Scientist: The target is a PadR family transcriptional regulator from Nonomuraea, or possibly one domain of it: MSLRIALLGLLEAKGPASGYDLAKSFARSLNHVWQAGHTQIYPELVKMDRDGLVEVQSEGARGRKIYAVTPEGHDLLHLWLNDHQPSVTPRSEIALQAFLAPLLDRSEAVDVLERIRKGFQERLDVLQCYPDPDNKPDFGGFALKLGLAQARAGIAWADECLAELRSREIKRPGQRPEA

The starting design is a 66-residue minibinder: HHHLSPEEAEERDEELQDIMDAGIDLASAWDKEYGDDPGSEEARAALRELMRRLRVLDRRYEEVEQ

Predicted structure:
């Protein structure tokens, strides 16, 4: 579901495009939001054409297919954008590690949280290389703001947990974590 | 790749586009033969082979892109 919505969105935003152009746009514009490889994109385009959501509008130079959104594809995209209510429940190995952290001794838990923090910092560094979202490229400004907010929140969360673990060191060395 | 001449960069881009077109052609051929009954055992076996071939093309793509 989400991959075909992303492809319909790229086609509507940027106009008719070849599979190559879509894959490049996906990698450039959406990779930080929605990850899909070429092996996923090719069959999806073919299914979308079979399902009437896109059509081959023309064949470009060398017979290359140019895809365009159909009225049915437009309607599906806009219905999803307007009415779909995504789950806000995190799908996260990070949340699982946080939940299971009491199984670790304190120094091990600190190491795990520092590693998680480093991951969020690296993501923040990557996202900060994108154009300024206030400069409003037509596509991706709100998504970039969300990514920045999520990375910053992850760093703040990790720092809070690390501060708590370090304050426990002062009270009782070697003590198991409180239940 | 930032070391490529303009002609070498154009040849790389054309090869990348050809690899992508080949992947779409493979997916289209599967759909043409099996798209009406994609849940059949034959269709599912052919889909597994399609995915294997697409992964080979993806490796070639990565090699050319570098």
């Amino acid at each position: 579901m989400s991959l075909r919505i992303a492809l319909l969105g790229l086609l509507e935003a940027k106009g008719p495009a070849s599979g190559y152009d879509l894959a490049k746009s996906f990698a450039r514009s959406l990779n930080h939001v929605w990850q899909a490889g070429h092996t996923q994109i090719y069959p999806e385009l073919v299914k979308m054409d079979r399902d009437g959501l896109v059509e081959v509008q023309s064949e470009g130079a060398r017979g290359r297919k140019i895809y365009a959104v159909t009225p049915e594809g437009h309607d599906l995209l806009h219905l999803w954008l307007n009415d779909h209510q995504p789950s806000v429940t995190p799908r996260s190995e990070i949340a699982l590690q946080a939940f299971l952290a009491p199984l670790l001794d304190r120094s091990e838990a600190v190491d795990v949280l520092e590693r998680i923090r480093k991951g969020f910092q690296e993501r923040l560094d990557v996202l900060q290389c994108y154009p300024d979202p206030d400069n409003k490229p037509d596509f991706g400004g709100f998504a970039l703001k969300l990514g920045l907010a999520q990375a910053r929140a992850g760093i703040a969360w990790a720092d809070e947990c690390l501060a708590e673990l370090r304050s426990r060191e002062i009270k009782r060395p070697g003590q198991r974590p409180e239940a | 790749h930032h070391h490529l001449s303009p002609e070498e960069a154009e040849e790389r881009d054309e090869e990348l586009q050809d690899i992508m077109d080949a992947g779409i052609d493979l997916a289209s051929a599967w759909d043409k033969e099996y798209g009406d009954d994609p849940g059949s055992e034959e269709a599912r076996a052919a889909l597994r082979e399609l995915m294997r071939r697409l992964r080979v093309l993806d490796r070639r793509y990565e090699e050319v892109e570098q």

What is the site like?

Colleague: All structures and outcomes here are computed predictions, with no experimental check. The target presents a helical surface bearing Tyr20, His38, Thr39, Tyr42, Pro43 and Val46, bordered by positively charged Arg50, Arg62, Arg64 and Lys65. The binder covers it with two helices, setting Met20, Ile24, Ala27 and Leu54 against the target's Tyr42 and pairing acidic side chains with the arginines. This design is the first incumbent, the best so far, against which variants are compared.

Scientist: What happens with Q17Y/G23F/A27Y/Y61H?

Colleague: Predicted binding is much weaker. In the incumbent, Gln17 hydrogen-bonds to the target's Arg64, Ala27 sits against its Tyr42 and Val46, and Gly23 grazes that tyrosine. The variant has no reliable placement, but three new aromatic rings on one helix may crowd the interface.

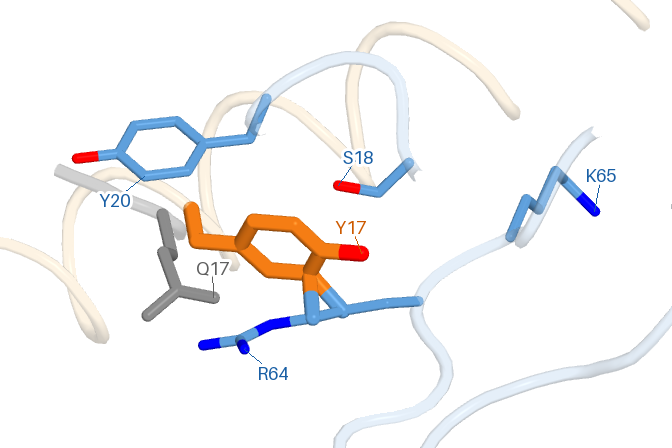
Q17Y near the target's Tyr20 and Arg64, with the old side chain gray, the new one orange and target residues blue. The close-ups each come from a single predicted structure, whose polar contacts are dashed; the text counts only contacts that most of the models share.

Scientist: And Q17H/L54M?

Colleague: It is expected to be a weaker binder. Gln17 lies against the target's Tyr20 and Arg64, and Leu54 against its Thr39, Tyr42 and Pro43. Where their replacements sit is uncertain, and neither can be blamed separately.

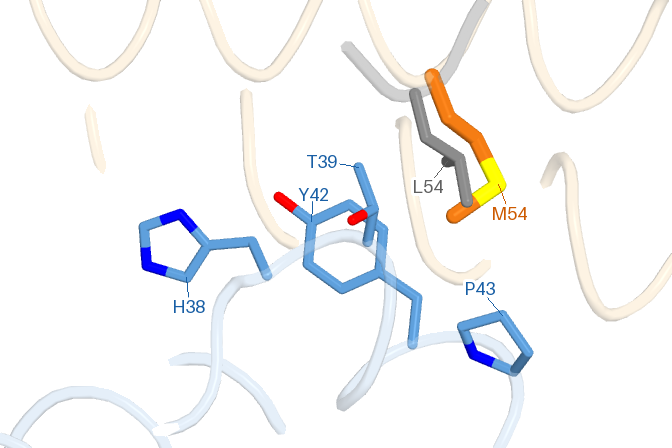
L54M beside the target's Thr39, Tyr42 and Pro43.

Scientist: What about D21Y/D36N?

Colleague: That gives much weaker predicted binding. The binder's Asp21 and Asp36 form salt bridges with the target's Arg64 and Arg50, respectively. No dependable pose emerges, but losing two negative charges opposite arginines is a plausible cause.

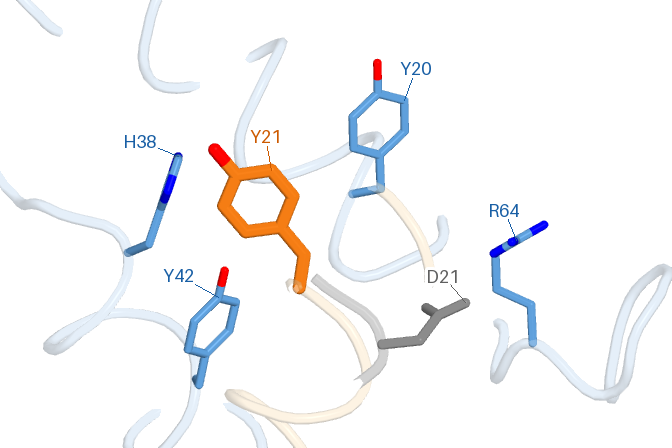
D21Y, overlaid on the earlier pose, near the target's Tyr20 and Arg64.

Scientist: How does E14D/M51E fare?

Colleague: Binding is predicted to be weaker, and the arrangement is unresolved. Aspartate keeps the charge that Glu14 offers the target's Arg62, but has less reach. Glutamate puts a charge where Met51 rests on the target's Thr39. Either could be costly.

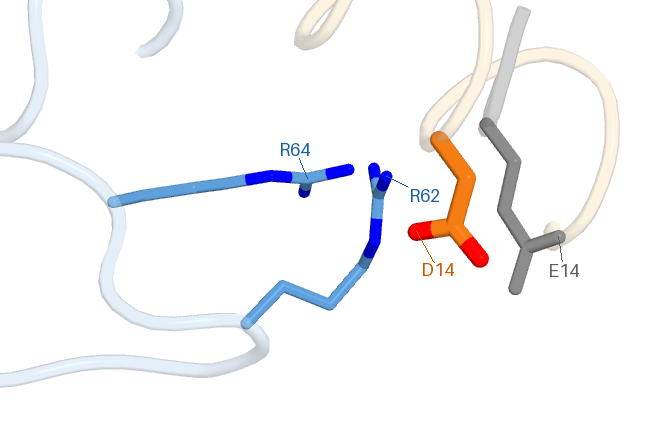
E14D with the target's Arg62 and Arg64.

Scientist: What does Y61H do alone?

Colleague: It makes for a weaker predicted binder. Tyr61 leans on the target's His38, and a smaller, more polar ring may cover it less well in this design, though the variant's position is too uncertain to tell.

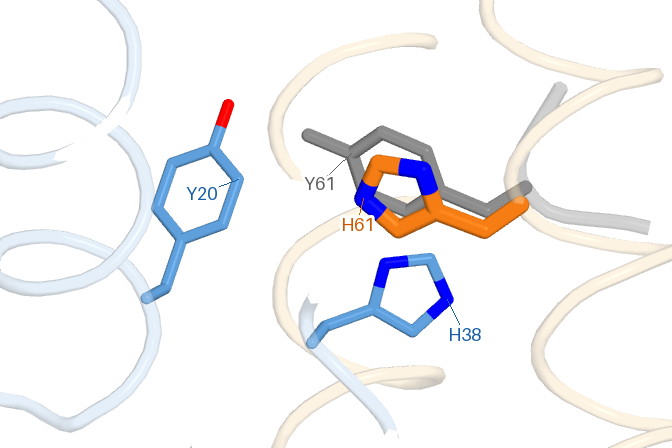
Y61H beside the target's Tyr20 and His38.

Scientist: And E14Q/L16P/S28E/Y61R?

Colleague: Predicted binding is weaker. Gln14 lacks the charge for the salt bridge with the target's Arg62, and Arg61 offers its His38 no ring. Leu16 and Ser28 only brush the target, but proline tends to disrupt a helix. With no trustworthy pose, these remain guesses.

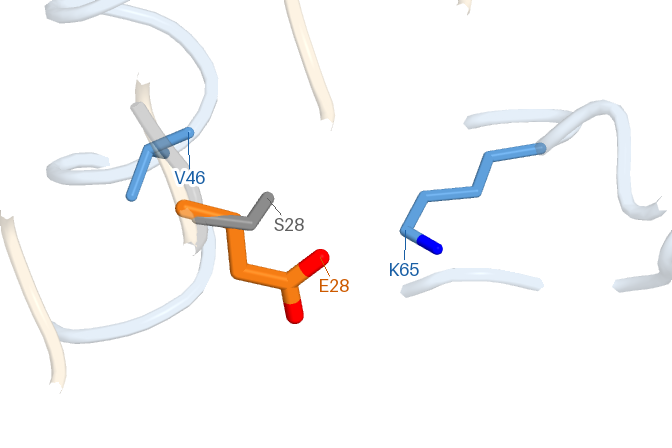
S28E near the target's Val46 and Lys65.

Scientist: What comes of L16I/A27S/G35A/D36Y?

Colleague: The variant is expected to be a much weaker binder, and it has no settled position. Serine adds polarity where Ala27 meets the target's Tyr42 and Val46. The loop mutations may also disturb the hold on the target's Arg50, which hydrogen-bonds to the backbone of Gly35 and pairs with Asp36.

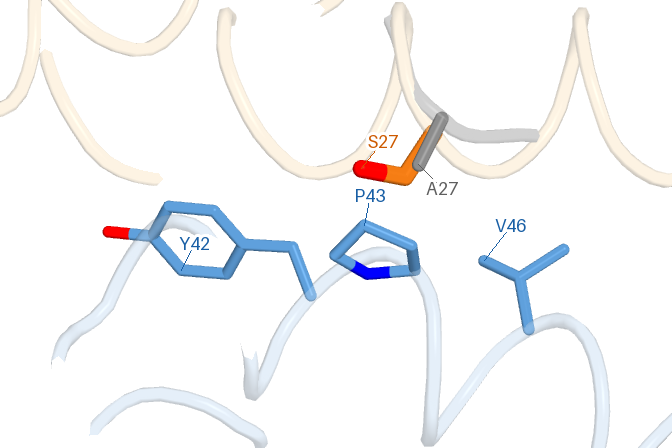
A27S, overlaid on the earlier pose, with the target's Tyr42, Pro43 and Val46.

Scientist: How about Q17H/M20F/D58E/Y61H?

Colleague: Predicted binding is stronger, and this becomes the incumbent. Met20 touches the target's Tyr20, His38 and Tyr42; Phe20 keeps those and reaches Gly19, Ala23 and Leu45, suggesting that a flat hydrophobic ring fills this pocket more fully. The binder's His17 retains its predecessor's contacts and adds a hydrogen bond to the target's Ser18. The longer Glu58 bonds to the backbone of the target's His38 and lies against Thr39, while His61 touches both His38 and Tyr20 on the target.

No mutation can take sole credit. Both histidines appear in earlier variants with weaker predicted binding, so their value may depend on their neighbors.

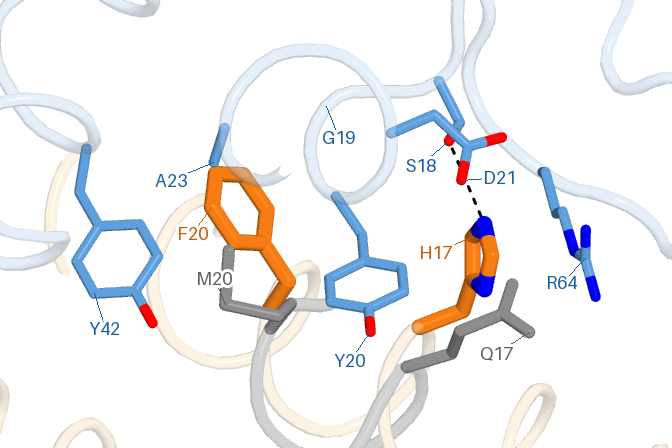
M20F and Q17H among the target's Ser18, Gly19, Tyr20, Ala23, Tyr42 and Arg64.

Scientist: What does E65A do?

Colleague: Predicted binding is about the same, so the incumbent stays. The binder's Glu65 only skims the target's Tyr20, and alanine makes no lasting contact. Some polar pairings appear elsewhere and Phe20 loses touch with the target's Leu45, with little net effect.

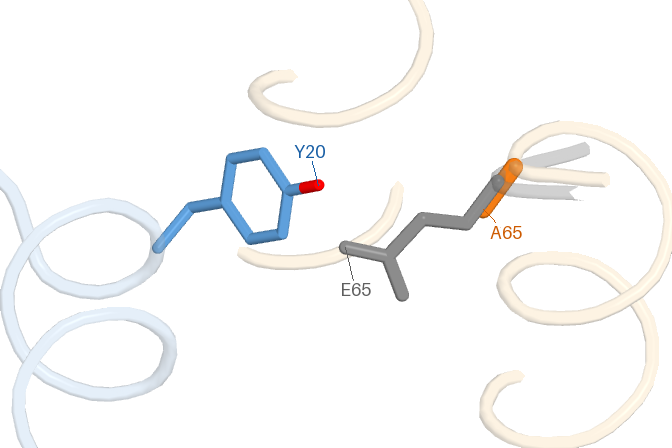
E65A near the target's Tyr20.

Scientist: And E14F/H17N/F20Y/S28G?

Colleague: Expect a much weaker binder. Its placement is unreliable, but tyrosine at binder position 20 would bring a hydroxyl into a largely nonpolar pocket. The mutations also remove the charge facing the target's Arg62, the ring against its Tyr20 and Arg64, and the side chain on its Val46.

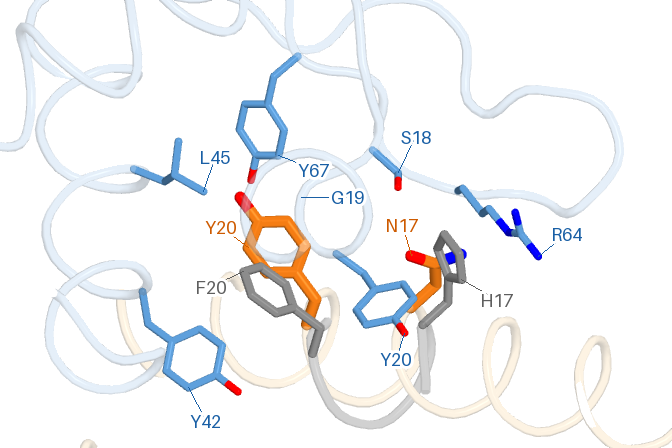
F20Y and H17N, overlaid on the earlier pose, near the target's Ser18, Tyr20, Tyr42, Leu45 and Arg64.

Scientist: What about E14S alone?

Colleague: Predicted binding is essentially unchanged, and the mutation is not kept. Serine still touches the target's Arg62, with a hydrogen bond replacing the salt bridge. A polar partner seems sufficient here.

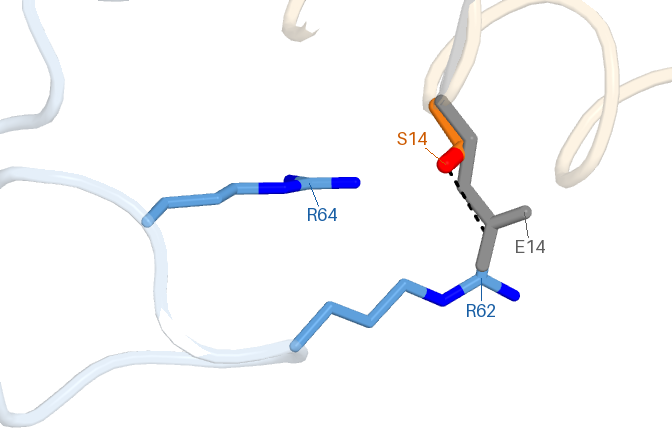
E14S with the target's Arg62 and Arg64.

Scientist: How does H17Q/F20Y/G23M/E58D turn out?

Colleague: It is predicted to be a much weaker binder, with no clear docking position. Binder positions 17 and 58 revert, putting their bonds to the target's Ser18 and His38 backbone at risk, while Met23 adds bulk near its Tyr42. F20Y is again a suspect, though it is not isolated.

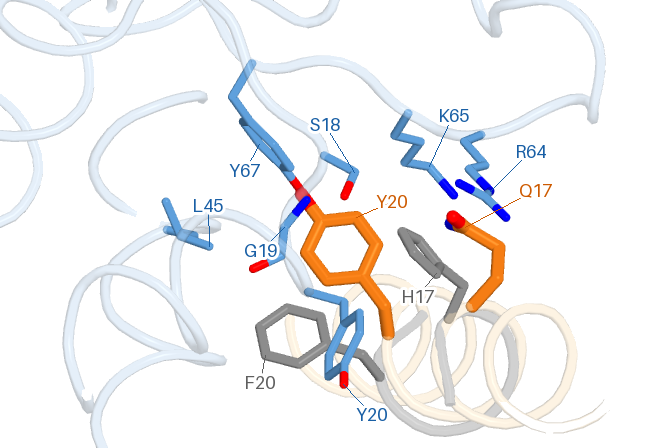
F20Y and H17Q, overlaid on the earlier pose, near the target's Ser18, Tyr20, Leu45 and Arg64.

Scientist: And F20I/L54Q?

Colleague: Much weaker binding is predicted. The binder loses its pocket ring and gains a polar amide where Leu54 meets the target's Thr39 and Tyr42. Both could loosen the hydrophobic packing, although the variant cannot be placed reliably.

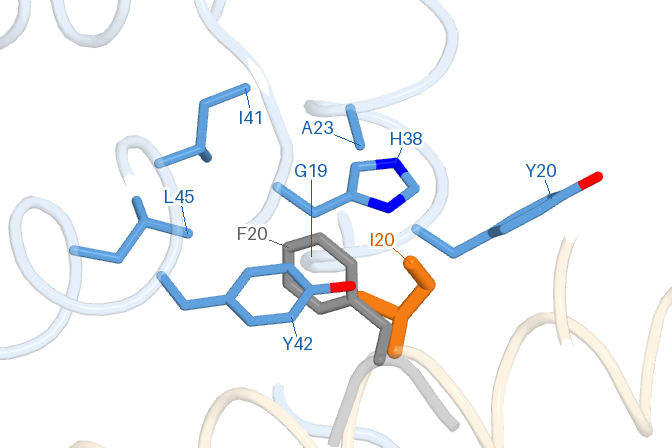
F20I among the target's Gly19, Tyr20, His38, Tyr42 and Leu45.

Scientist: What about F20I by itself?

Colleague: Predicted binding is again much weaker, so this mutation suffices for a large loss. The pose is uncertain, but short, branched isoleucine probably cannot span the pocket between the target's Tyr20, His38 and Tyr42 as Phe20 does. Being hydrophobic is apparently not enough.

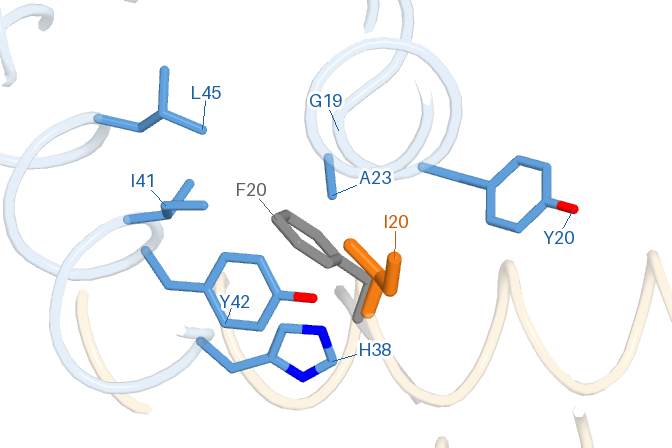
F20I alone, with the target's Tyr20, Ala23, His38, Ile41 and Tyr42.

Scientist: What happens with K32R?

Colleague: This is expected to be a stronger binder, and it takes over as the incumbent. Neither lysine nor arginine holds a steady contact with the target. Elsewhere, the binder's Asp18 gains a salt bridge with the target's Arg62, and the binder's Asp21 lies against its Lys65 and bonds to that backbone. Similar contacts arise with E65A without benefit, so they do not fully explain the gain.

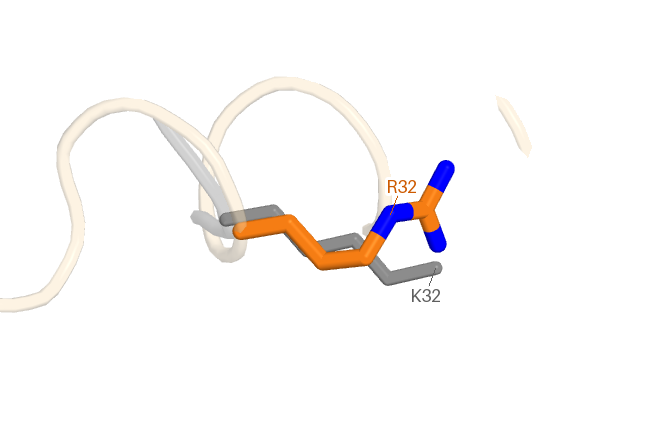
K32R, with no target residue near enough to be drawn.

Scientist: And E15R/S28A?

Colleague: Predicted binding is much weaker. Binder position 15 has no regular target contact before or after, and Ala28 rests on the target's Val46 as serine does. The losses are on the binder's second helix: Leu54 leaves the target's Thr39, Glu58 its His38 backbone, and His61 its Tyr20. That suggests a shift, but the local contacts do not reveal why.

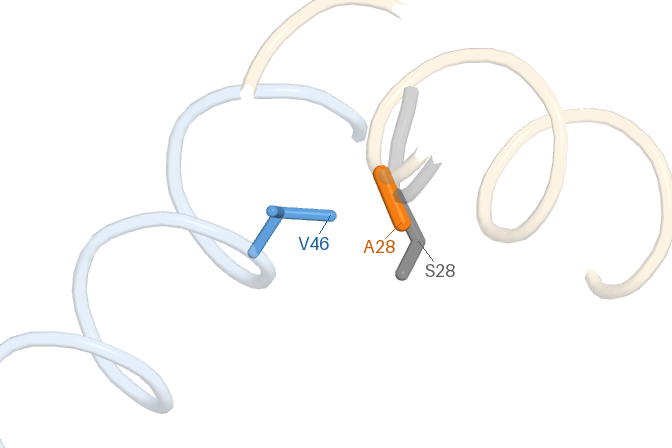
S28A against the target's Val46.

Scientist: What does E33R/L54M give?

Colleague: A stronger predicted binder, which becomes the incumbent. Position 33 makes no persistent target contact with either residue. Met54 meets the target's Thr39 and Tyr42 just as leucine does, and the binder's Ala27 now reaches the target's Pro43. Flexible methionine may let the helices settle closer, but it is not isolated, and L54M with Q17H is predicted weaker in the starting design.

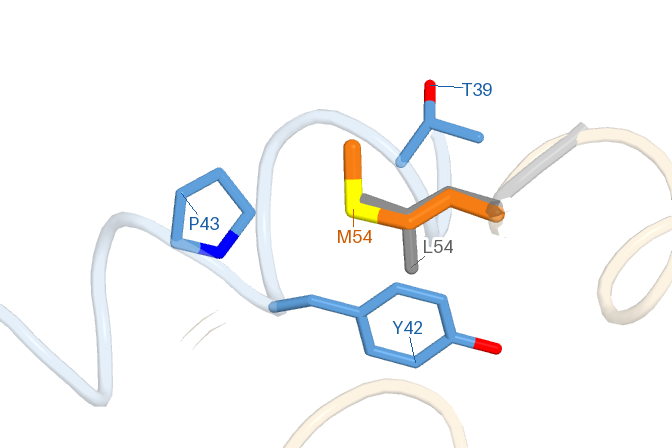
L54M with the target's Thr39, Tyr42 and Pro43.

Scientist: How about I19V/H61L?

Colleague: The prediction is for much weaker binding. Val19 gives up Ile19's faint touch on the target's Tyr42. Leu61 keeps contact with the target's His38 but loses its Tyr20, and the binder's Glu58 loses both its bond to the His38 backbone and its contact with Thr39. Although His17 gains a bond to the target's Arg64, that does not compensate. The His61 ring may help seat the second helix, but I19V could contribute too.

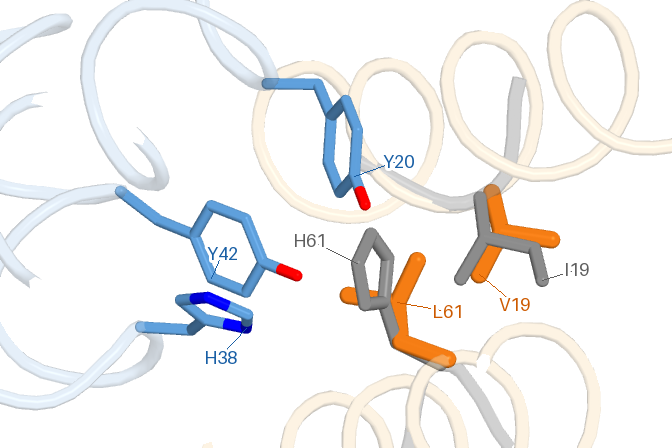
H61L and I19V near the target's Tyr20, His38 and Tyr42.

Scientist: Which design comes out best overall?

Colleague: The one carrying Q17H/M20F/K32R/E33R/L54M/D58E/Y61H. It is expected to be a much stronger binder than the starting design, and its interface is modelled with confidence.

Its sequence is: HHHLSPEEAEERDEELHDIFDAGIDLASAWDRRYGDDPGSEEARAALRELMRRMRVLERRHEEVEQ

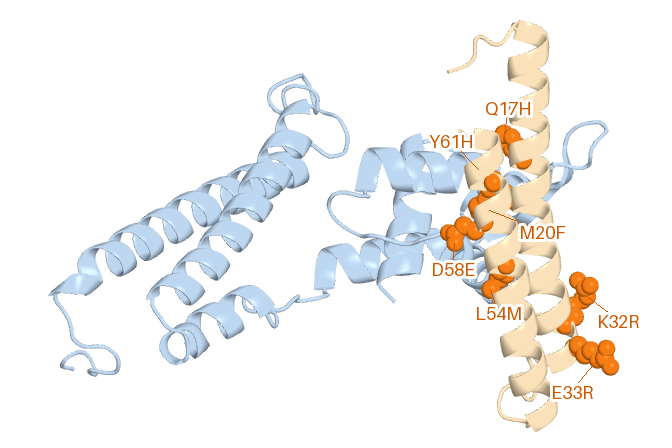
The final complex, with the target pale blue, the binder pale orange and side chains that differ from the start as orange spheres.

Scientist: So what does this target want from a binder?

Colleague: Most clearly, the predictions favor phenylalanine at binder position 20, between the target's Tyr20, His38 and Tyr42. Around it, the best design has hydrophobic Ile24 and Met54 and small Ala27, all against the target's Tyr42. Histidines at 17 and 61 both touch the target's Tyr20, and Glu58 reaches its His38 backbone, though these are supported only as a set with Phe20.

At the rim, the favored design is acidic: its Glu14 and Asp18 pair with the target's Arg62, Asp25 with Lys65, and Asp31 with Arg50. Serine also serves at binder position 14, and position 65 tolerates alanine. Arginines at 32 and 33 accompany predicted gains without a clear contact explanation.

The predictions argue against isoleucine at binder position 20. Less certainly, since these mutations come in groups, they discourage tyrosine there, bulk at 23 and 27, leucine at 61, glutamine at 54, and removing the aspartates at 21 and 36.